Design review of a minibinder against a Paenibacillus dockerin domain-containing protein

The surface covered by the binder was a set of β-strands and adjoining loops, with a mix of aliphatic, aromatic and polar side chains. It belongs to a dockerin domain-containing protein from Paenibacillus, and the sequence used may represent a single domain. The binder was a helical miniprotein of 90 residues. All structures and outcomes described here were predicted by computer, and none was measured.

Target sequence: MIDRIKAVSFKDLNQDGRTDIIIIADYITGVNAHGIERLPVAGIYFQKKDNTYTTLPELDKSINQTGHNRTLQNIIQYVSKQRINM

Starting binder: SRFEFIAAFGAVRKAGGISEEMENFAHELLSVLIIIVDDIESWSKKELARYRKKVERLEKKNASFPDSKQKRILAKNIRKLLRMLEEKMQ

Structure prediction before any mutation:
Amino acid sequence: MIDRIKAVSFKDLNQDGRTDIIIIADYITGVNAHGIERLPVAGIYFQKKDNTYTTLPELDKSINQTGHNRTLQNIIQYVSKQRINM
Amino acid sequence: SRFEFIAAFGAVRKAGGISEEMENFAHELLSVLIIIVDDIESWSKKELARYRKKVERLEKKNASFPDSKQKRILAKNIRKLLRMLEEKMQ
């Protein structure tokens, strides 16, 4: 369940001249002795030539598993190194 | 799903020429959109009514902007959200 939308950004992440969309959402994952547990989850929507959007599940998984999911800047820097073609 | 609404926000950005105030509004609207689309199936009637009020407030705020293509795109998406909420409340 989504707790909140932490960040939204519009950026040409793969340098193809089309604006992509980054979303970071905080999800509630449980409750522990210190309170509610939250997990930030990043997702990227790449714009295609026909103006529809697609995701790359393995890229999203990599961003989230490596901890780059906490800020827009970390996502932008991480993705710039991946040389993604749409 | 989120993809329809994501495409609408892409269209607003591609059109360009919006004020900082309208851009901030578009980000606020997208945030509410995502929560509704992702969670609406799990909501009680009380939660549905709460979010309907939120979307009605956003509708009034959008109406206060000068006429533009961007305003019309956002208005279309606001009406879709209201329809989703109303259908679910029945």
């Amino acid at each position: 369940m989504i707790d909140r939308i932490k960040a939204v950004s519009f950026k040409d992440l793969n340098q193809d001249g089309r604006t992509d969309i980054i979303i970071i959402a905080d999800y509630i994952t449980g409750v522990n002795a210190h309170g509610i547990e939250r997990l930030p989850v990043a997702g990227i929507y790449f714009q295609k030539k026909d103006n529809t959007y697609t995701t790359l599940p393995e890229l999203d998984k990599s961003i989230n598993q490596t901890g780059h999911n906490r800020t827009l800047q970390n996502i932008i820097q991480y993705v710039s190194k991946q040389r993604i073609n749409m | 799903s989120r993809f329809e609404f994501i495409a609408a926000f892409g269209a607003v950005r591609k059109a360009g020429g919006i004020s900082e105030e309208m851009e901030n509004f578009a980000h606020e609207l997208l945030s509410v959109l995502i929560i509704i689309v992702d969670d609406i199936e799990s909501w009680s009637k009380k939660e549905l009514a709460r979010y309907r009020k939120k979307v009605e407030r956003l509708e009034k705020k959008n109406a206060s902007f000068p006429d533009s293509k961007q305003k019309r795109i956002l208005a279309k998406n606001i009406r879709k959200l209201l329809r989703m909420l109303e259908e679910k409340m029945q």

Each variant was made from the current lead, the best binder up to that point, and compared with it.

The first mutation, R2L in helix 1, was predicted to diminish binding. It replaced a charged hydrogen-bond donor with a hydrophobic side chain. Neither this variant nor the starting design could be placed reliably on the target, so contacts could not explain the difference. The starting design remained the lead.

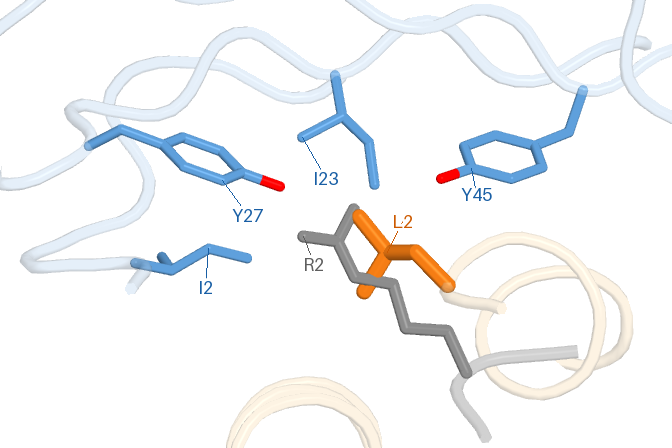
R2L is shown with the old side chain in gray, the new one in orange, and target I2, I23, Y27 and Y45 in blue. Throughout, dashed lines are the polar contacts of just the one model drawn; the text goes by what most predictions agree on, which may be fewer bonds.

A variant combining F3L in helix 1 with N24S in helix 2 was predicted to bind better and became the current lead. The binder now had a defined pose, with L3 against target Y45, Y53 and T54, while S24 made no lasting contact. Leucine may have fitted beside the two tyrosines more easily than a phenyl ring, but the mutations came together and neither could be credited alone.

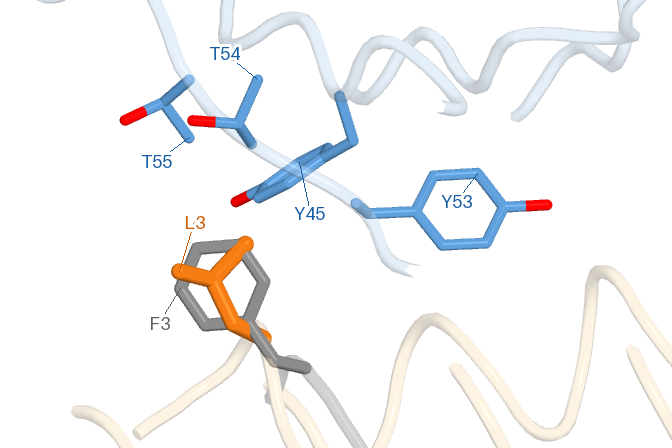
F3L is shown beside target Y45, Y53, T54 and T55.

S31A, in helix 2, was predicted to diminish binding greatly and was dropped. The serine had rested against target I5, and with alanine the binder no longer had a reliable placement. Only a hydroxyl was removed, which suggests that this group mattered to the local fit, although the contact with I5 did not explain so large an effect.

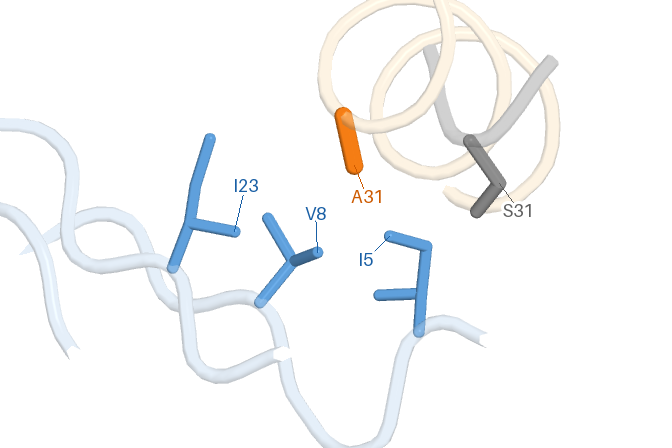
S31A is shown near target I5, V8 and I23.

With H27Q, also in helix 2, predicted binding stayed about the same. The histidine had only grazed target V8 and F10, and the glutamine held no consistent contact, so there was apparently little to lose. The current lead kept H27.

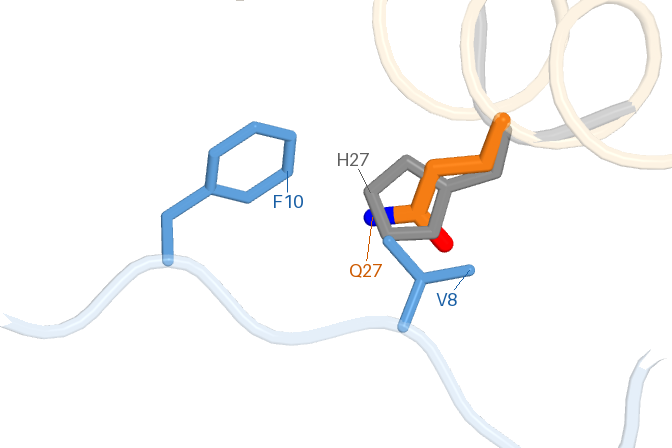
H27Q is shown with target V8 and F10.

L3I, in helix 1, made no appreciable difference to predicted binding. Isoleucine met target Y45, Y53 and T54 just as leucine had, suggesting that this patch accepted either branching pattern in an aliphatic side chain of that size. L3 was retained.

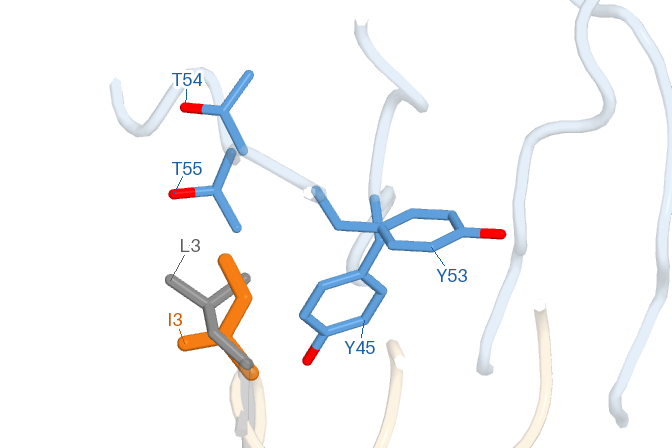
L3I is shown beside target Y45, Y53, T54 and T55.

The helix 2 variant D39I was predicted to bind worse and was set aside. The aspartate had formed a hydrogen bond to the backbone of target I2, whereas the isoleucine variant had no dependable pose. A hydrocarbon side chain cannot make that bond, which may have helped hold the target's N-terminal loop against the binder.

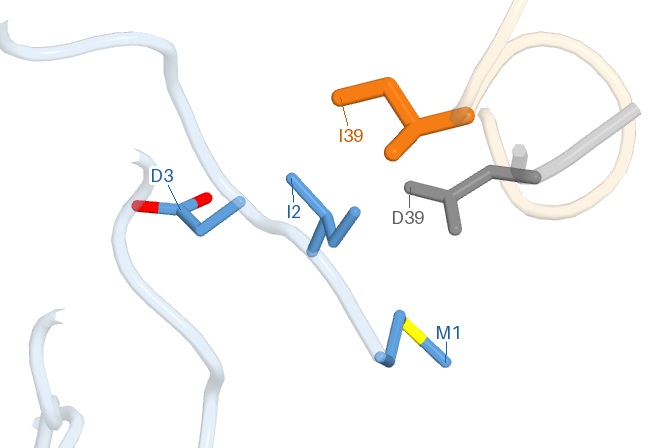
D39I is shown near target M1, I2 and D3.

S42F, further along helix 2, was predicted to boost binding and was carried forward. The serine had no regular partner on the target, while the phenylalanine brushed target M1. Elsewhere, binder H27 settled against target F10, and binder I35 against target I5. Since the ring's own contact was light, some of the benefit may have come from closer seating of the whole helix.

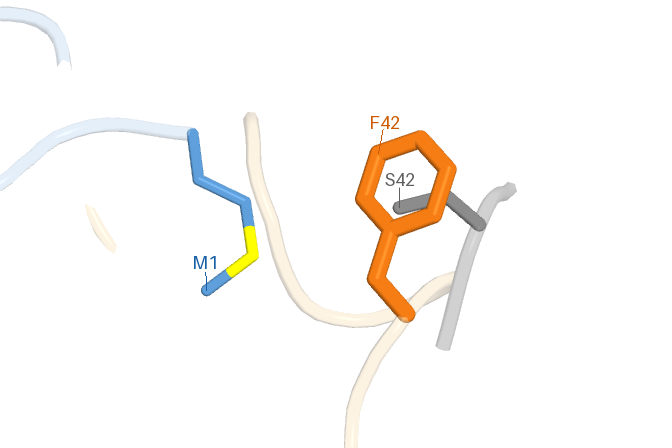
S42F is shown with target M1.

Binding was predicted to diminish with I34F in helix 2. The isoleucine had lain against target I5 and I23. Phenylalanine kept both and also reached target I2 and Y45, but neighboring binder I35 lost its contact with target I5. The ring may have crowded a site that was already well filled, so touching more residues did not mean a better fit. I34 stayed.

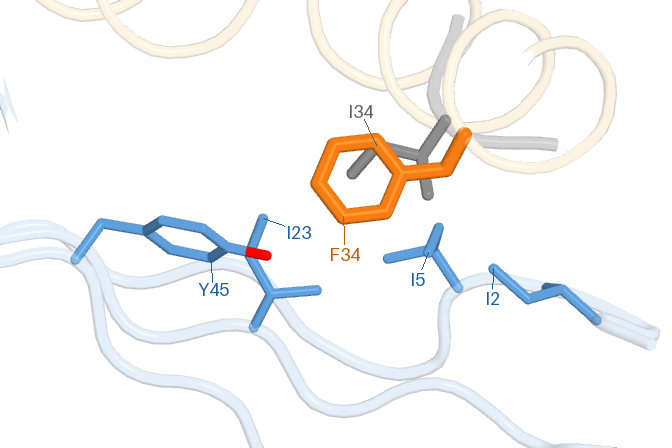
I34F is shown among target I2, I5, I23 and Y45.

The R13I variant, changed in helix 1, was predicted to bind better and became the current lead. Both side chains contacted target F10, so a change of partners did not account for the gain. Plausibly, a compact hydrophobic group covered the aromatic ring at less cost than a flexible arginine, whose charge needs water or a polar partner.

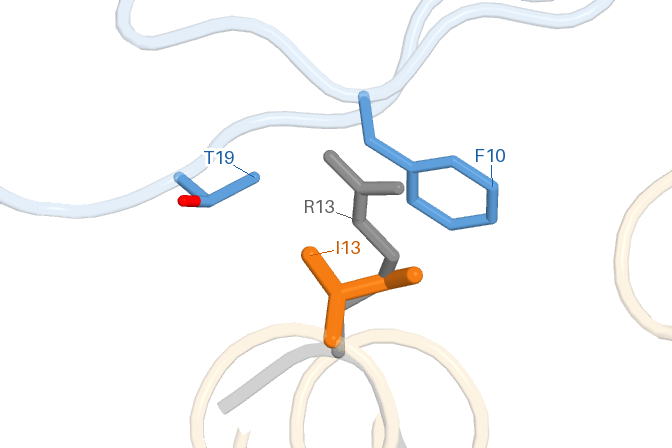
R13I is shown beside target F10 and T19.

A7V, in helix 1, was predicted to bind far worse and was rejected. The alanine had sat against target Y53, and with valine the complex lost its well-defined arrangement. The likely reading is that the helix passed too close to the tyrosine to make room for a larger side chain.

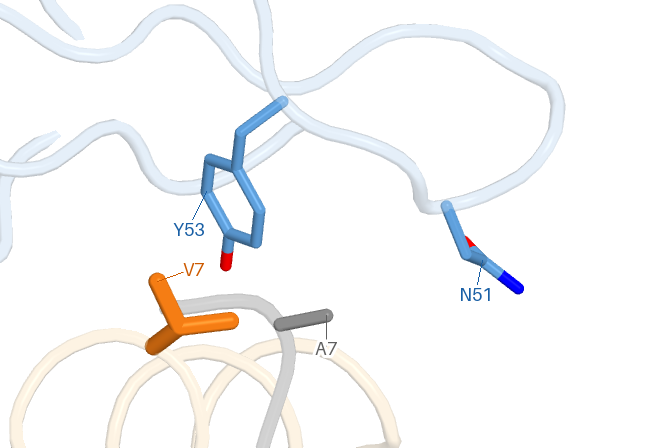
A7V is shown near target N51 and Y53.

Together, I6V and K14T in helix 1 were predicted to diminish binding sharply, and neither was kept. Binder I6 had contacted target I21, Y45 and Y53, and the shorter valine exchanged Y53 for target I23. Binder K14 had hydrogen-bonded to target N51, whereas threonine lay against target T19. On helix 2, I35 also parted from target I5, and F42 from target M1. Those distant losses suggest that the binder shifted as a whole, though the effects of the two mutations could not be separated.

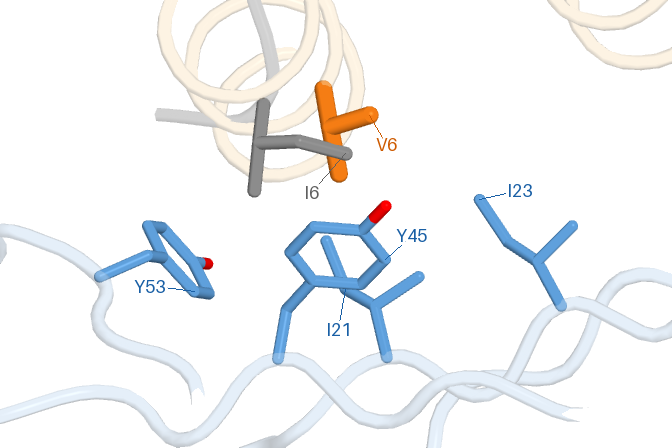
I6V is shown among target I21, I23, Y45 and Y53.

H27Q, tried again on a lead that now carried F42 and I13, was predicted to boost binding and was adopted. Where histidine had leaned on target F10, glutamine contacted both V8 and F10 and hydrogen-bonded to the V8 backbone, a natural role for a flexible amide beside a strand. Binder I13, K14 and E23 gained packing against target T19, N51 and F10 respectively, while binder A7 eased away from target Y53. The same mutation had been neutral earlier, so the intervening changes may have brought that backbone within reach.

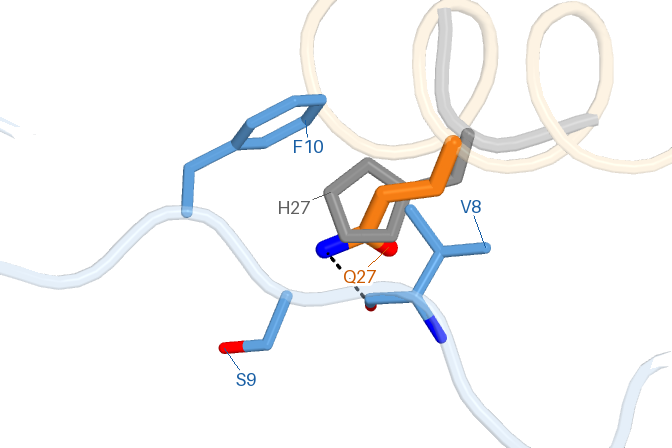
H27Q is shown alongside target V8, S9 and F10.

A variant with I13L in helix 1 and S31V in helix 2 was predicted to bind worse, leaving the current lead in place. L13 kept target F10 and T19 and added I21, while V31 kept target I5 and added V8. Binder L30 also reached target I21. However, binder I6 lost target I21, binder F9 lost target F10, and binder K14 lost its hydrogen bond to target N51. The new hydrophobic contacts seem to have displaced more useful ones, but which mutation was responsible remained unclear.

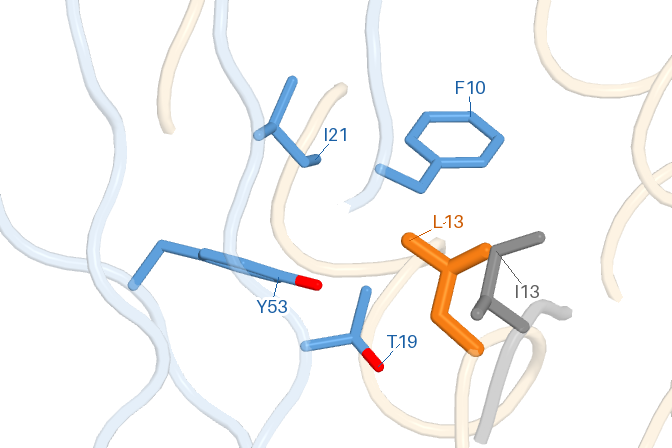
I13L is shown with target F10, T19, I21 and Y53.

For A7L in helix 1, the prediction was far worse binding, and alanine was retained. A7 made only glancing contact with target Y53 in the current lead, yet leucine left the binder without a credible pose. Leucine is comfortable in helices, so size, rather than helix preference, was the simpler explanation for both this result and that of A7V.

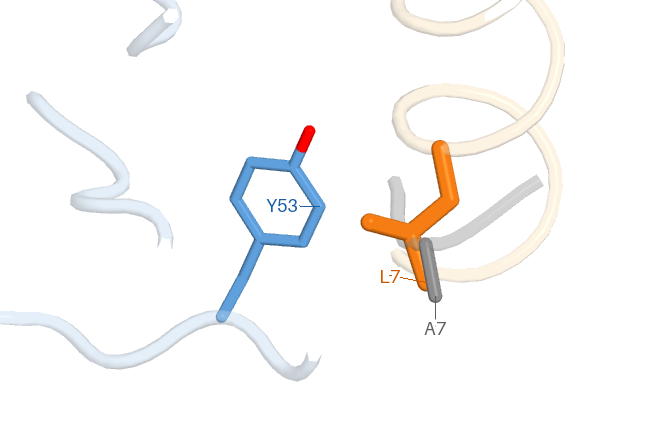
A7L is shown beside target Y53.

Pairing A26L with D38E in helix 2 left predicted binding essentially unchanged, and the pair was not adopted. L26 contacted target F10, as alanine had. E38 still met target I2, but packed against target Y27 where aspartate had hydrogen-bonded to it. Binder L30 gained target I21, while binder R2 lost its hydrogen bond to target Y27, and binder I6 and F9 lost target I21 and F10 respectively. Added packing may have offset these losses, and neither mutation was shown to be neutral alone.

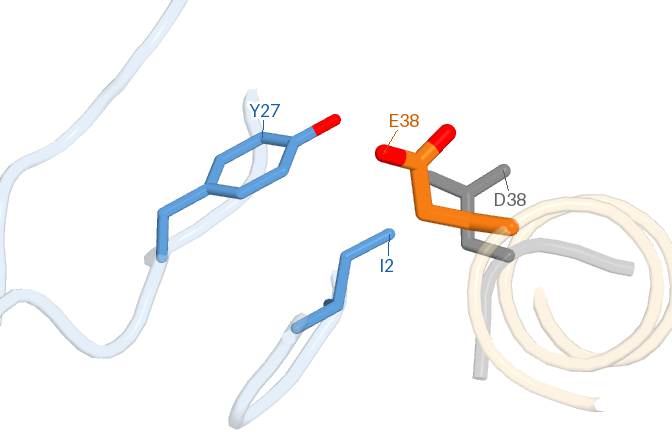
D38E is shown with target I2 and Y27.

The A49K variant, in helix 3, was predicted to bind about as well as the current lead. Neither residue engaged the target, consistent with a position outside the interface where an added charge mattered little. A49 was kept.

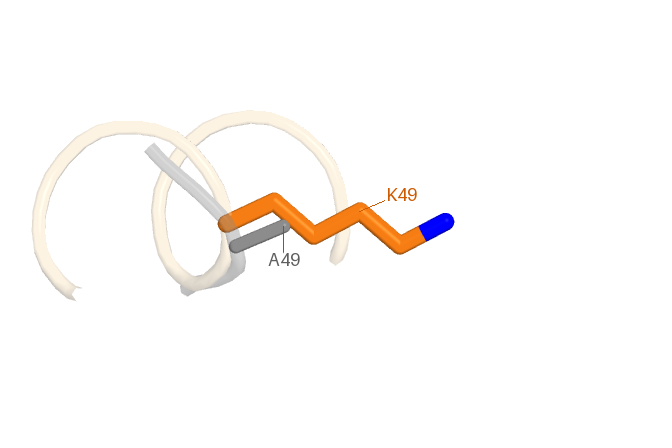
A49K is shown with no target residue close enough to be drawn.

The best design overall carried F3L, R13I, N24S, H27Q and S42F. It was predicted to bind far better than the starting design, and its interface was modelled with confidence.

Final binder: SRLEFIAAFGAVIKAGGISEEMESFAQELLSVLIIIVDDIEFWSKKELARYRKKVERLEKKNASFPDSKQKRILAKNIRKLLRMLEEKMQ

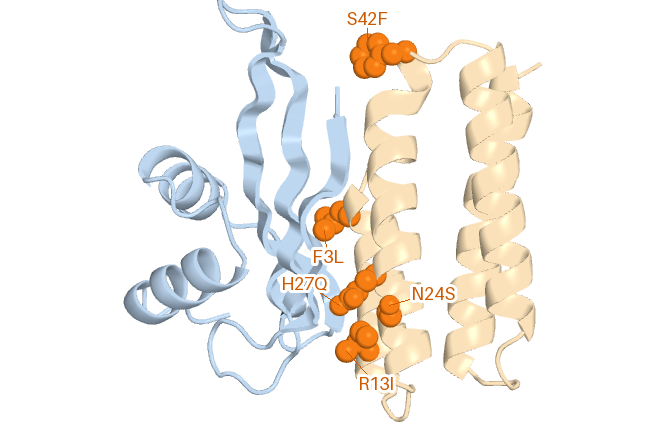
The final complex is shown with the target in pale blue, the binder in pale orange, and the side chains that differ from the start as orange spheres.

The predictions favored two helices presenting closely fitted hydrophobic side chains to the target's strands. On helix 1, this meant leucine or isoleucine at position 3 and isoleucine at 6 against target Y45 and Y53, with isoleucine rather than arginine at 13 against target F10. Binder F9, E23, A26, Q27 and L30 also surrounded that ring. On helix 2, I34 and I35 together covered target I2, I5 and I23, and phenylalanine at 42 extended the interface to target M1. Binder positions 9, 23, 30 and 35 were never varied, so their preferences remained open.

Around this core, the favored design kept side chains able to hydrogen-bond: binder R2 to target Y27 and Y45, K14 to target N51, Q27 to the backbone of target V8, D38 to target Y27, and D39 to the backbone of target I2. The predictions argued against hydrophobic replacements at binder positions 2 and 39, an aromatic ring at 34, and the pairs I6V with K14T and I13L with S31V. They also strongly favored leaving two small binder residues alone, alanine at 7 and serine at 31.